The target is a HEAT repeat domain-containing protein from Paenibacillus.

Target sequence: MDLMHLEQALVSGSQDEASAAISEVSRCNNKEVALILIYHLKNTENKILRNEIALALSDIRDPAAVEPIIDLLKNPKTLGSRGSLLYALRPFDYSSHLELLIDFVINGNFEVRHEANYLLQQLDIRIPENLINKIKKSIDDYEDRIDLLLETLSQFENEK

Starting minibinder: MRKFVKFDEDEPSQSHVVKSDSGKEFLVTLYRQGDDIYADVYDASDLSKPLKTVRFENADGEFFVHVDDEKDEVNVFE

Folding the sequences together gives this model.
């Protein structure tokens, strides 16, 4: 609603002031609000604010947020803070990003791989064969790693 | 509703009560175990077993607690 207040809070406000302004506007489907939020989503160096903006865009449900959030999920600067970004995708159509989600299931930390898997489960679609093969290859790689770890562990736990 | 929570390293176990629009209360307990921080989400009326547990491996200690009022459910994310 108050776009000037939102912009001022995002540019120069404290974390609490920014959070309050974001919460106030996140209950409405307003294109101008979404554009301001997307601009700051892309440009802020504050990871807490970035994730809060993504969650607010999720509440607003403007589909213009999808690709900016996906771009952030691919950016190394978001490593360790991707759970909120993935959660923010839930109300959107992310079905064009299956490979990214599968990559997160294969290689993500606990939070990331579980949320990526949840997002995949919400899609009632057929997974392309090349992505199925990617999953199968990853399973083979992890089985080889498990076997090697068991061998390594046996060397140190051997009571000869 | 959404709440930002910073894990206090001086308190190895800490709790936050959150309430949905329906009035249902949840307890979110944060604790460190090894190098990881865990979040247990409870129905506040039944603390015998958490509804869910989330593990955070790169423990910066900065979390969002999100209350989904439509599903009466709480999610915790970094």
């Amino acid at each position: 609603m108050d776009l000037m207040h939102l912009e001022q809070a995002l540019v120069s406000g404290s974390q609490d002031e920014a959070s309050a302004a974001i919460s106030e506007v996140s209950r409405c489907n307003n294109k101008e609000v979404a554009l301001i939020l997307i601009y700051h989503l892309k440009n802020t160096e504050n990871k807490i604010l970035r994730n809060e903006i993504a969650l607010a865009l999720s509440d607003i449900r403007d589909p213009a947020a999808v690709e900016p959030i996906i771009d952030l999920l691919k950016n190394p600067k978001t490593l360790g803070s991707r759970g909120s970004l993935l959660y923010a995708l839930r109300p959107f159509d992310y079905s064009s990003h299956l490979e990214l989600l599968i990559d997160f299931v294969i290689n993500g930390n606990f939070e990331v791989r579980h949320e990526a898997n949840y997002l995949l489960q919400q899609l009632d679609i057929r997974i392309p064969e090349n992505l199925i093969n990617k999953i199968k290859k990853s399973i083979d790689d992890y089985e080889d790693r498990i076997d090697l770890l068991l061998e390594t562990l046996s060397q140190f736990e051997n009571e000869k | 509703m959404r709440k930002f929570v910073k894990f206090d390293e001086d308190e190895p176990s800490q709790s936050h009560v959150v309430k949905s629009d329906s009035g249902k209360e949840f307890l979110v307990t944060l604790y460190r175990q090894g190098d990881d921080i865990y979040a247990d989400v409870y129905d506040a009326s039944d603390l015998s077993k958490p509804l869910k547990t989330v593990r955070f491996e790169n423990a910066d200690g900065e979390f969002f607690v999100h209350v989904d009022d439509e599903k009466d459910e709480v999610n915790v994310f970094e």

Every structure and outcome here was predicted by computer, and binding was never measured.

## Variant 1: E57M

We begin with E57M, and the modelled interface deteriorated. In the baseline, our best design so far, the binder's E57 lay against target N109 and hydrogen-bonded to the backbone of F110. With methionine, the binder could not be placed reliably. A likely reason is that this largely nonpolar side chain could not replace the hydrogen bond.

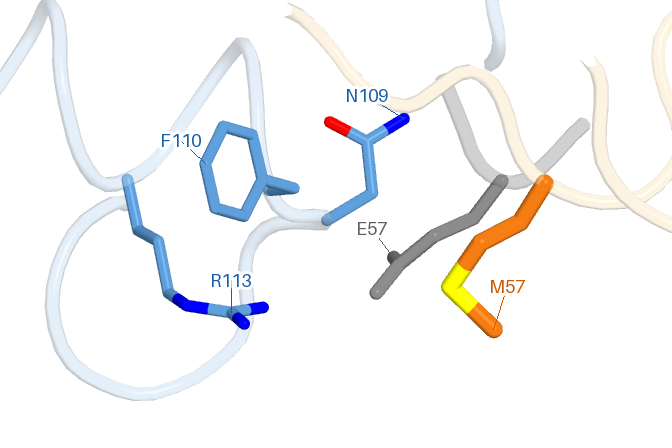
E57M near target N109, F110 and R113, with the old side chain gray, the new one orange and target residues blue. Dashes in these pictures mark polar contacts in a single prediction; the text goes by what most predictions agree on, which may be fewer bonds.

## Variant 2: F56V

Next door on the binder's fifth strand, F56V made the modelled interface deteriorate sharply. The phenylalanine had rested against target E111, whereas the valine variant had no dependable bound position. Valine is much shorter, so it may have left a gap that the ring used to fill.

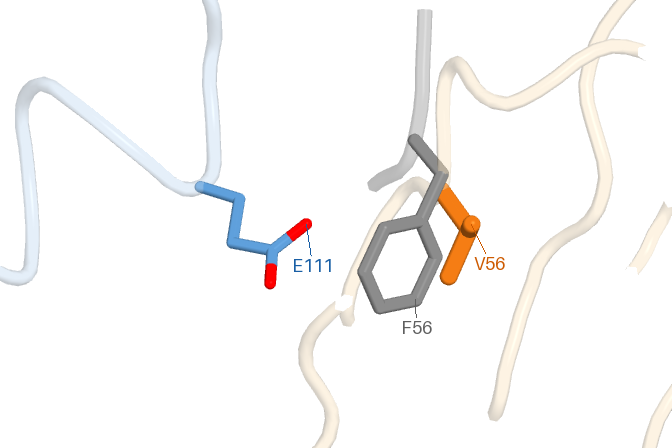
F56V beside target E111.

## Variant 3: R2Y

On the first strand, R2Y left the modelled interface essentially unchanged. Arginine had formed a salt bridge with target D59, touched L55 and hydrogen-bonded to its backbone. Tyrosine kept only the packing on L55, which suggests that the polar contacts were dispensable. The baseline kept R2.

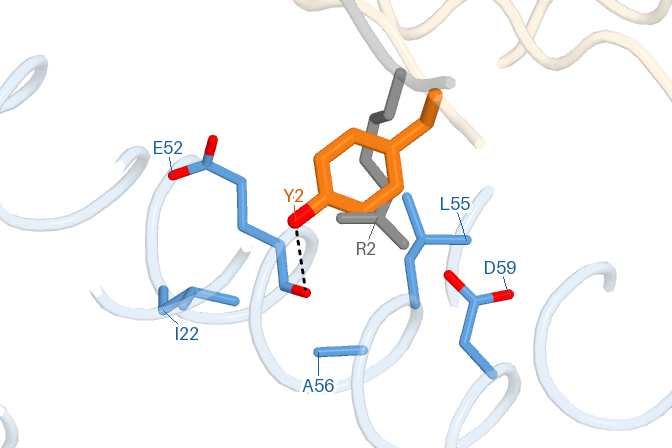
R2Y with target I22, E52, L55, A56 and D59.

## Variant 4: E78N

At the binder's C-terminus, E78N made no real difference to the modelled interface. The glutamate had held target S84 and E111 through its backbone, while its negative charge sat close to that of E111. Asparagine removed that side-chain charge, kept the bonds and added a backbone hydrogen bond to target G83. However, binder E73 lost its salt bridge with target R90, perhaps cancelling the benefit.

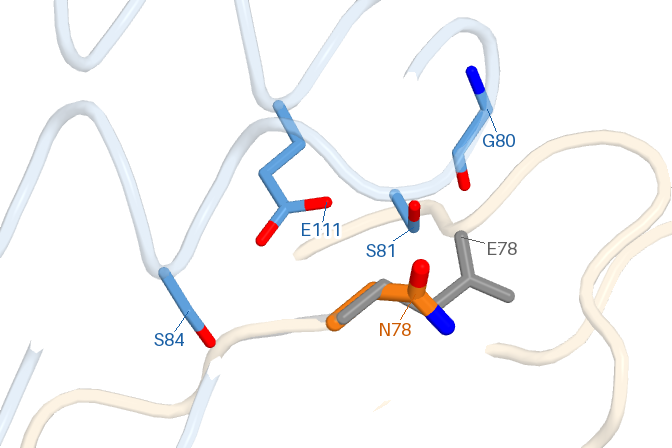
E78N with target G80, S81, S84 and E111.

## Variant 5: E73W

With E73W, on the seventh strand, the modelled interface deteriorated severely. The glutamate had paired with target R90, and the tryptophan variant found no convincing placement. But we just saw that salt bridge disappear without a net cost, so the bulky ring itself may have been hard to accommodate.

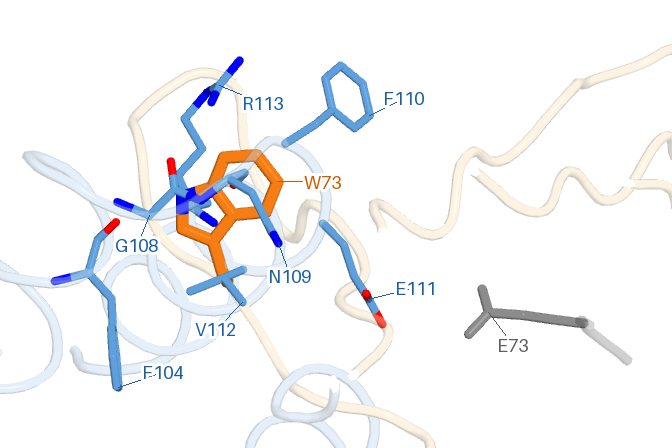
E73W, overlaid on the earlier design's pose, with target F104 and G108 through R113.

## Variant 6: N75F+E78Q

The modelled interface held steady under N75F+E78Q. Binder N75 had packed against target Y87, and phenylalanine extended that contact to R90. Q78 shed the side-chain charge near target E111, and its backbone also reached N51. Once again, the salt bridge from binder E73 to target R90 was lost. The changes may have offset one another, and neither mutation was kept.

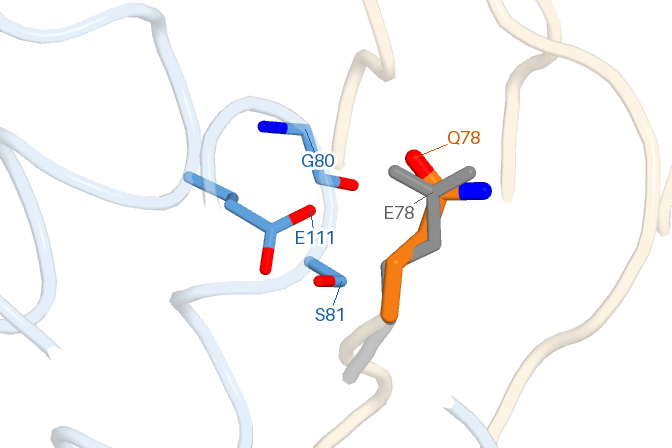
E78Q with target G80, S81 and E111.

## Variant 7: F56W+N75V

Combining F56W+N75V caused the modelled interface to deteriorate. Tryptophan still leaned on target E111, now with a hydrogen bond as well, and valine still touched Y87. Target R90 switched its salt bridge from binder E73 to D68. These contacts offer no clear explanation, and we cannot blame either mutation alone.

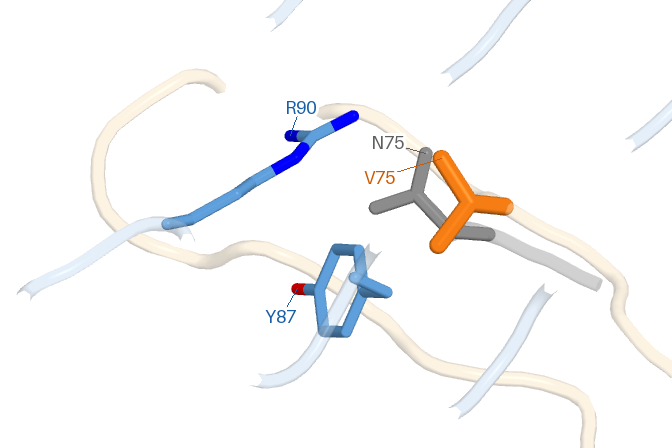
N75V beside target Y87 and R90.

## Variant 8: E62K

A charge reversal on the sixth strand, E62K, left the modelled interface about where it was. Both side chains packed against target I48, suggesting that their carbon portions mattered more than their charge. Elsewhere, binder F77 traded contacts with target E111 and E115 for packing on L55. The baseline stood.

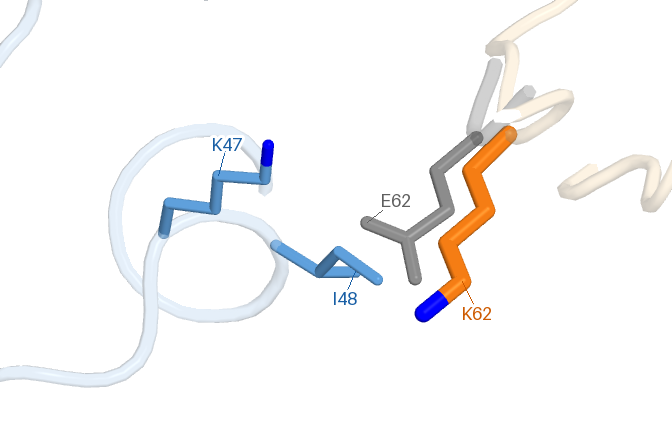
E62K beside target K47 and I48.

## Variant 9: F4L+E62T

With F4L+E62T, the modelled interface improved, and the pair entered the baseline. Both original residues had packed against target I48. Threonine maintained that contact, while leucine, on the first strand, only grazed Q15, S19 and I48. Smaller side chains may have let the binder settle more comfortably around I48, although the contacts show no obvious gain and the credit belongs to the pair.

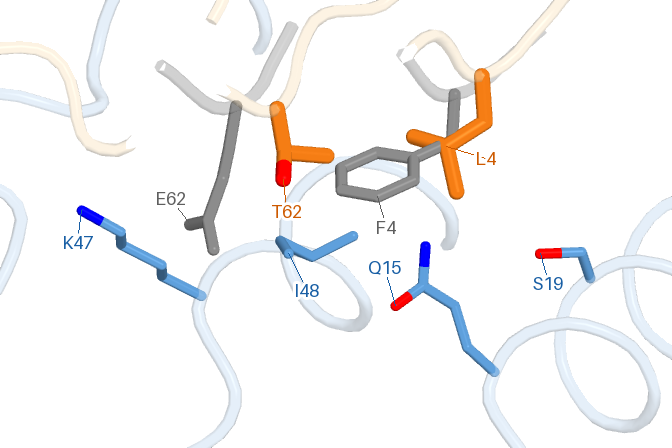
F4L+E62T with target Q15, S19, K47 and I48.

## Variant 10: T62E+N75F

The modelled interface deteriorated with T62E+N75F. The restored glutamate touched target I48, as threonine had, and F75 again spread from target Y87 to R90. Despite some new contacts elsewhere, binder H66 lost its hydrogen bond to Y87 and binder E73 its salt bridge with R90. That bridge vanished in both F75 variants, so the ring may have competed for the arginine, but undoing T62 could also explain the decline.

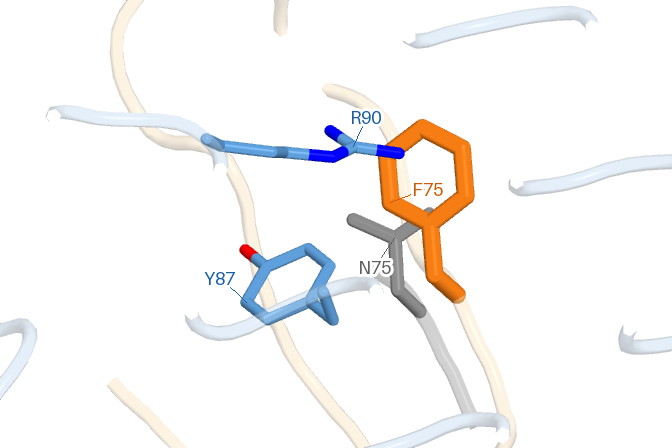
N75F beside target Y87 and R90.

## Variant 11: K6R

Back on the first strand, K6R neither helped nor harmed the modelled interface. Lysine had only brushed target Q15, and arginine brushed Q15 and D16. Exchanging one positive side chain for another probably meant little at such a peripheral site, and K6 stayed.

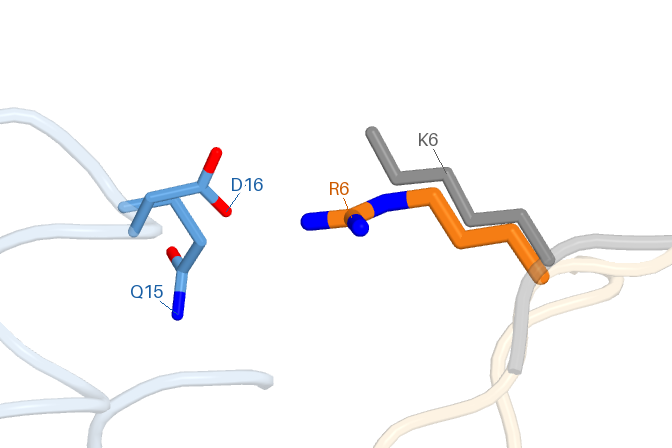
K6R near target Q15 and D16.

## Variant 12: D68F+F77H

A steep deterioration of the modelled interface followed D68F+F77H. Binder D68, on the sixth strand, had made no lasting contact with the target. F77, on the seventh, had nestled against target G83, S84, Y87, E111 and E115. With both replaced, the binder's position became uncertain, and this variant alone could not tell us which mutation was responsible.

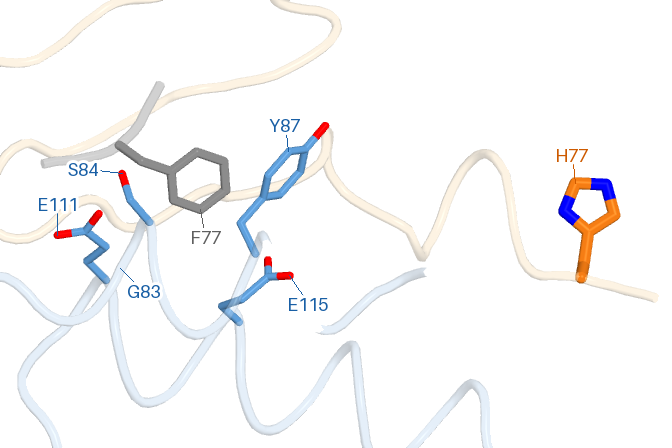
F77H, overlaid on the earlier design's pose, with target G83, S84, Y87, E111 and E115.

## Variant 13: F77H

Taken alone, F77H improved the modelled interface and joined the baseline. Histidine preserved the phenylalanine's packing and added hydrogen bonds to target E111 and E115. A ring that can donate hydrogen bonds plausibly suited this partly acidic site better. Meanwhile, binder H66 lost its hydrogen bond to target Y87 and gained packing on L55.

Now think back to the previous variant. Its decline points to D68F, at least alongside H77, even though the aspartate had no steady partner on the target.

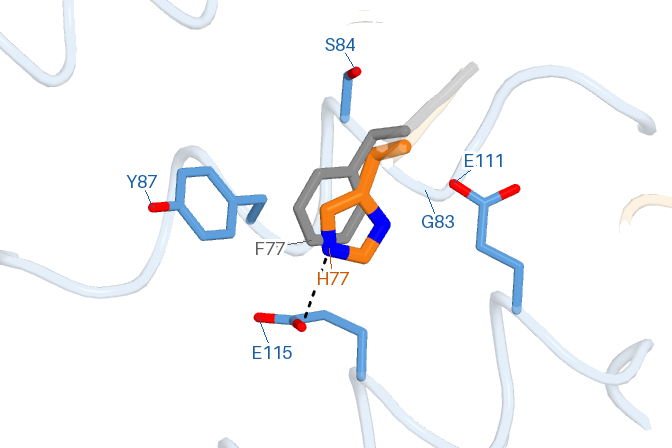
F77H with target G83, S84, Y87, E111 and E115.

## Variant 14: K71E

In a binder loop, K71E brought a drastic deterioration of the modelled interface. Lysine had hydrogen-bonded to target Y118, and with glutamate no credible complex emerged. You might have expected an acid to suit nearby target R90. Perhaps lysine's reach and ability to donate a hydrogen bond mattered more.

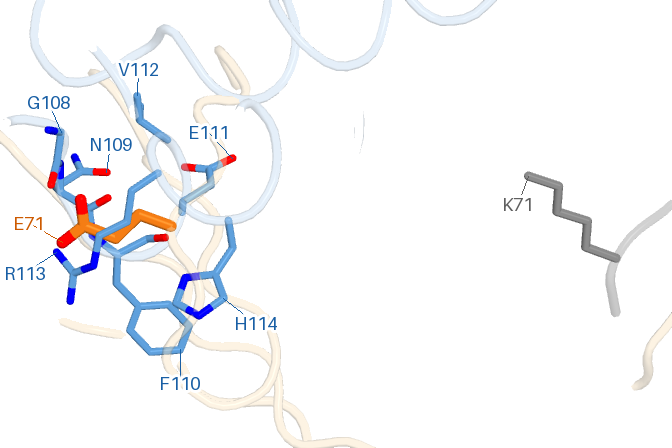
K71E, overlaid on the earlier design's pose, with target G108 through H114.

## Variant 15: R55Y+F56L

The modelled interface deteriorated greatly with R55Y+F56L. Tyrosine kept the arginine's packing on target F110 and removed a positive charge near R113. Leucine, though, hardly reached target E111, where phenylalanine had packed, and binder V54 lost touch with F110. Binder N75 and H77 gained hydrogen bonds, to no avail. The result echoes F56V and suggests that shrinking position 56 was costly, but R55Y may have contributed.

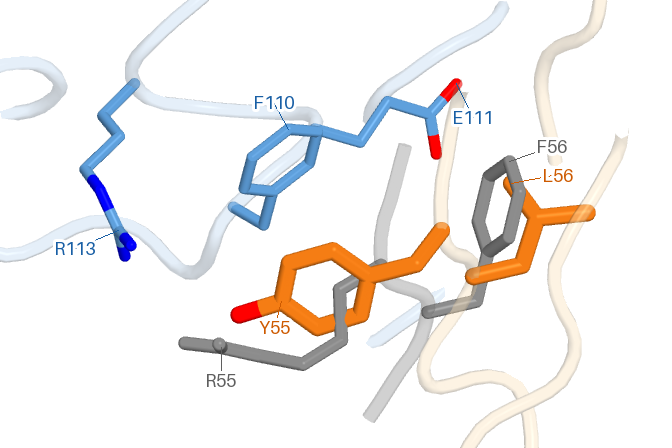
R55Y+F56L with target F110, E111 and R113.

## Variant 16: E78Q

E78Q, this time by itself, improved the modelled interface and was carried forward. Glutamine removed the side-chain charge near target E111. Its backbone kept the hydrogen bonds to S84 and E111 and exchanged the one to N51 for one to G83. Binder N75 gained a hydrogen bond to target Y87, and binder H77 gained one to S84.

Charge relief probably helped, but it cannot be the whole story, since E78N and N75F+E78Q had brought no gain. Those variants used an earlier baseline and lost the salt bridge from binder E73 to target R90, which survived here.

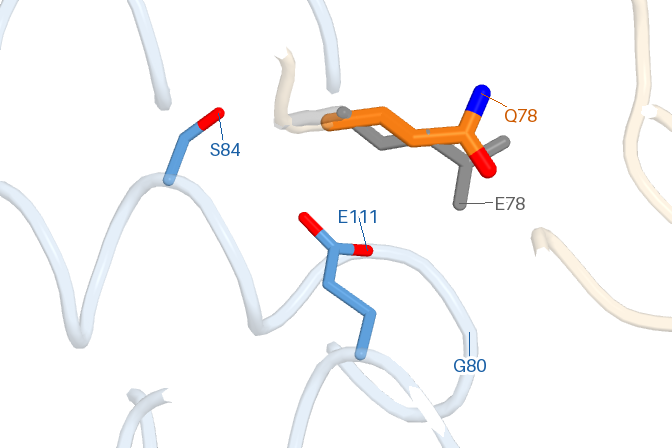
E78Q with target G80, S84 and E111.

## What the predictions favor

The best design carried F4L+E62T+F77H+E78Q, and its modelled interface was confidently placed and greatly improved over the start.

Final sequence: MRKLVKFDEDEPSQSHVVKSDSGKEFLVTLYRQGDDIYADVYDASDLSKPLKTVRFENADGTFFVHVDDEKDEVNVHQ

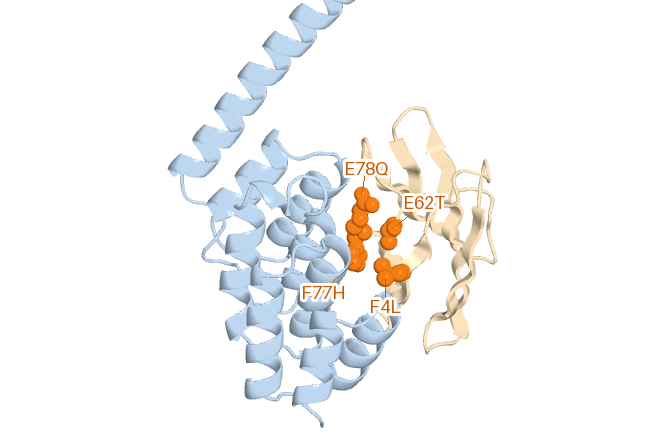
The final complex, with the target pale blue, the binder pale orange and side chains that differ from the start as orange spheres.

So what does this target want? Along target N109 to E111, the predictions favor a hydrogen-bonding glutamate at binder position 57 and phenylalanine at 56, with V54 and R55 packing alongside. Every variant that replaced F56 fared worse, although only valine was tested alone.

Around target S84 and Y87, they favor a polar ring at binder position 77 and a neutral glutamine at 78, whose backbone makes the hydrogen bonds. In the final model, H77 bonded to S84 rather than to the glutamates, so its partners could shift. Binder H66 and N75 rested on target Y87, E73 paired with target R90, and K71 reached target Y118.

Near target I48, the compact binder pair L4 and T62 was preferred. Binder F64 covered target N51, E52 and L55, and binder D60 paired with target K47, though neither was varied. Binder positions 2 and 6 tolerated the substitutions tried.

The predictions argue against methionine at binder position 57, a small side chain at 56, an acid at 71, and bulky aromatics at 73 or, alongside H77, at 68.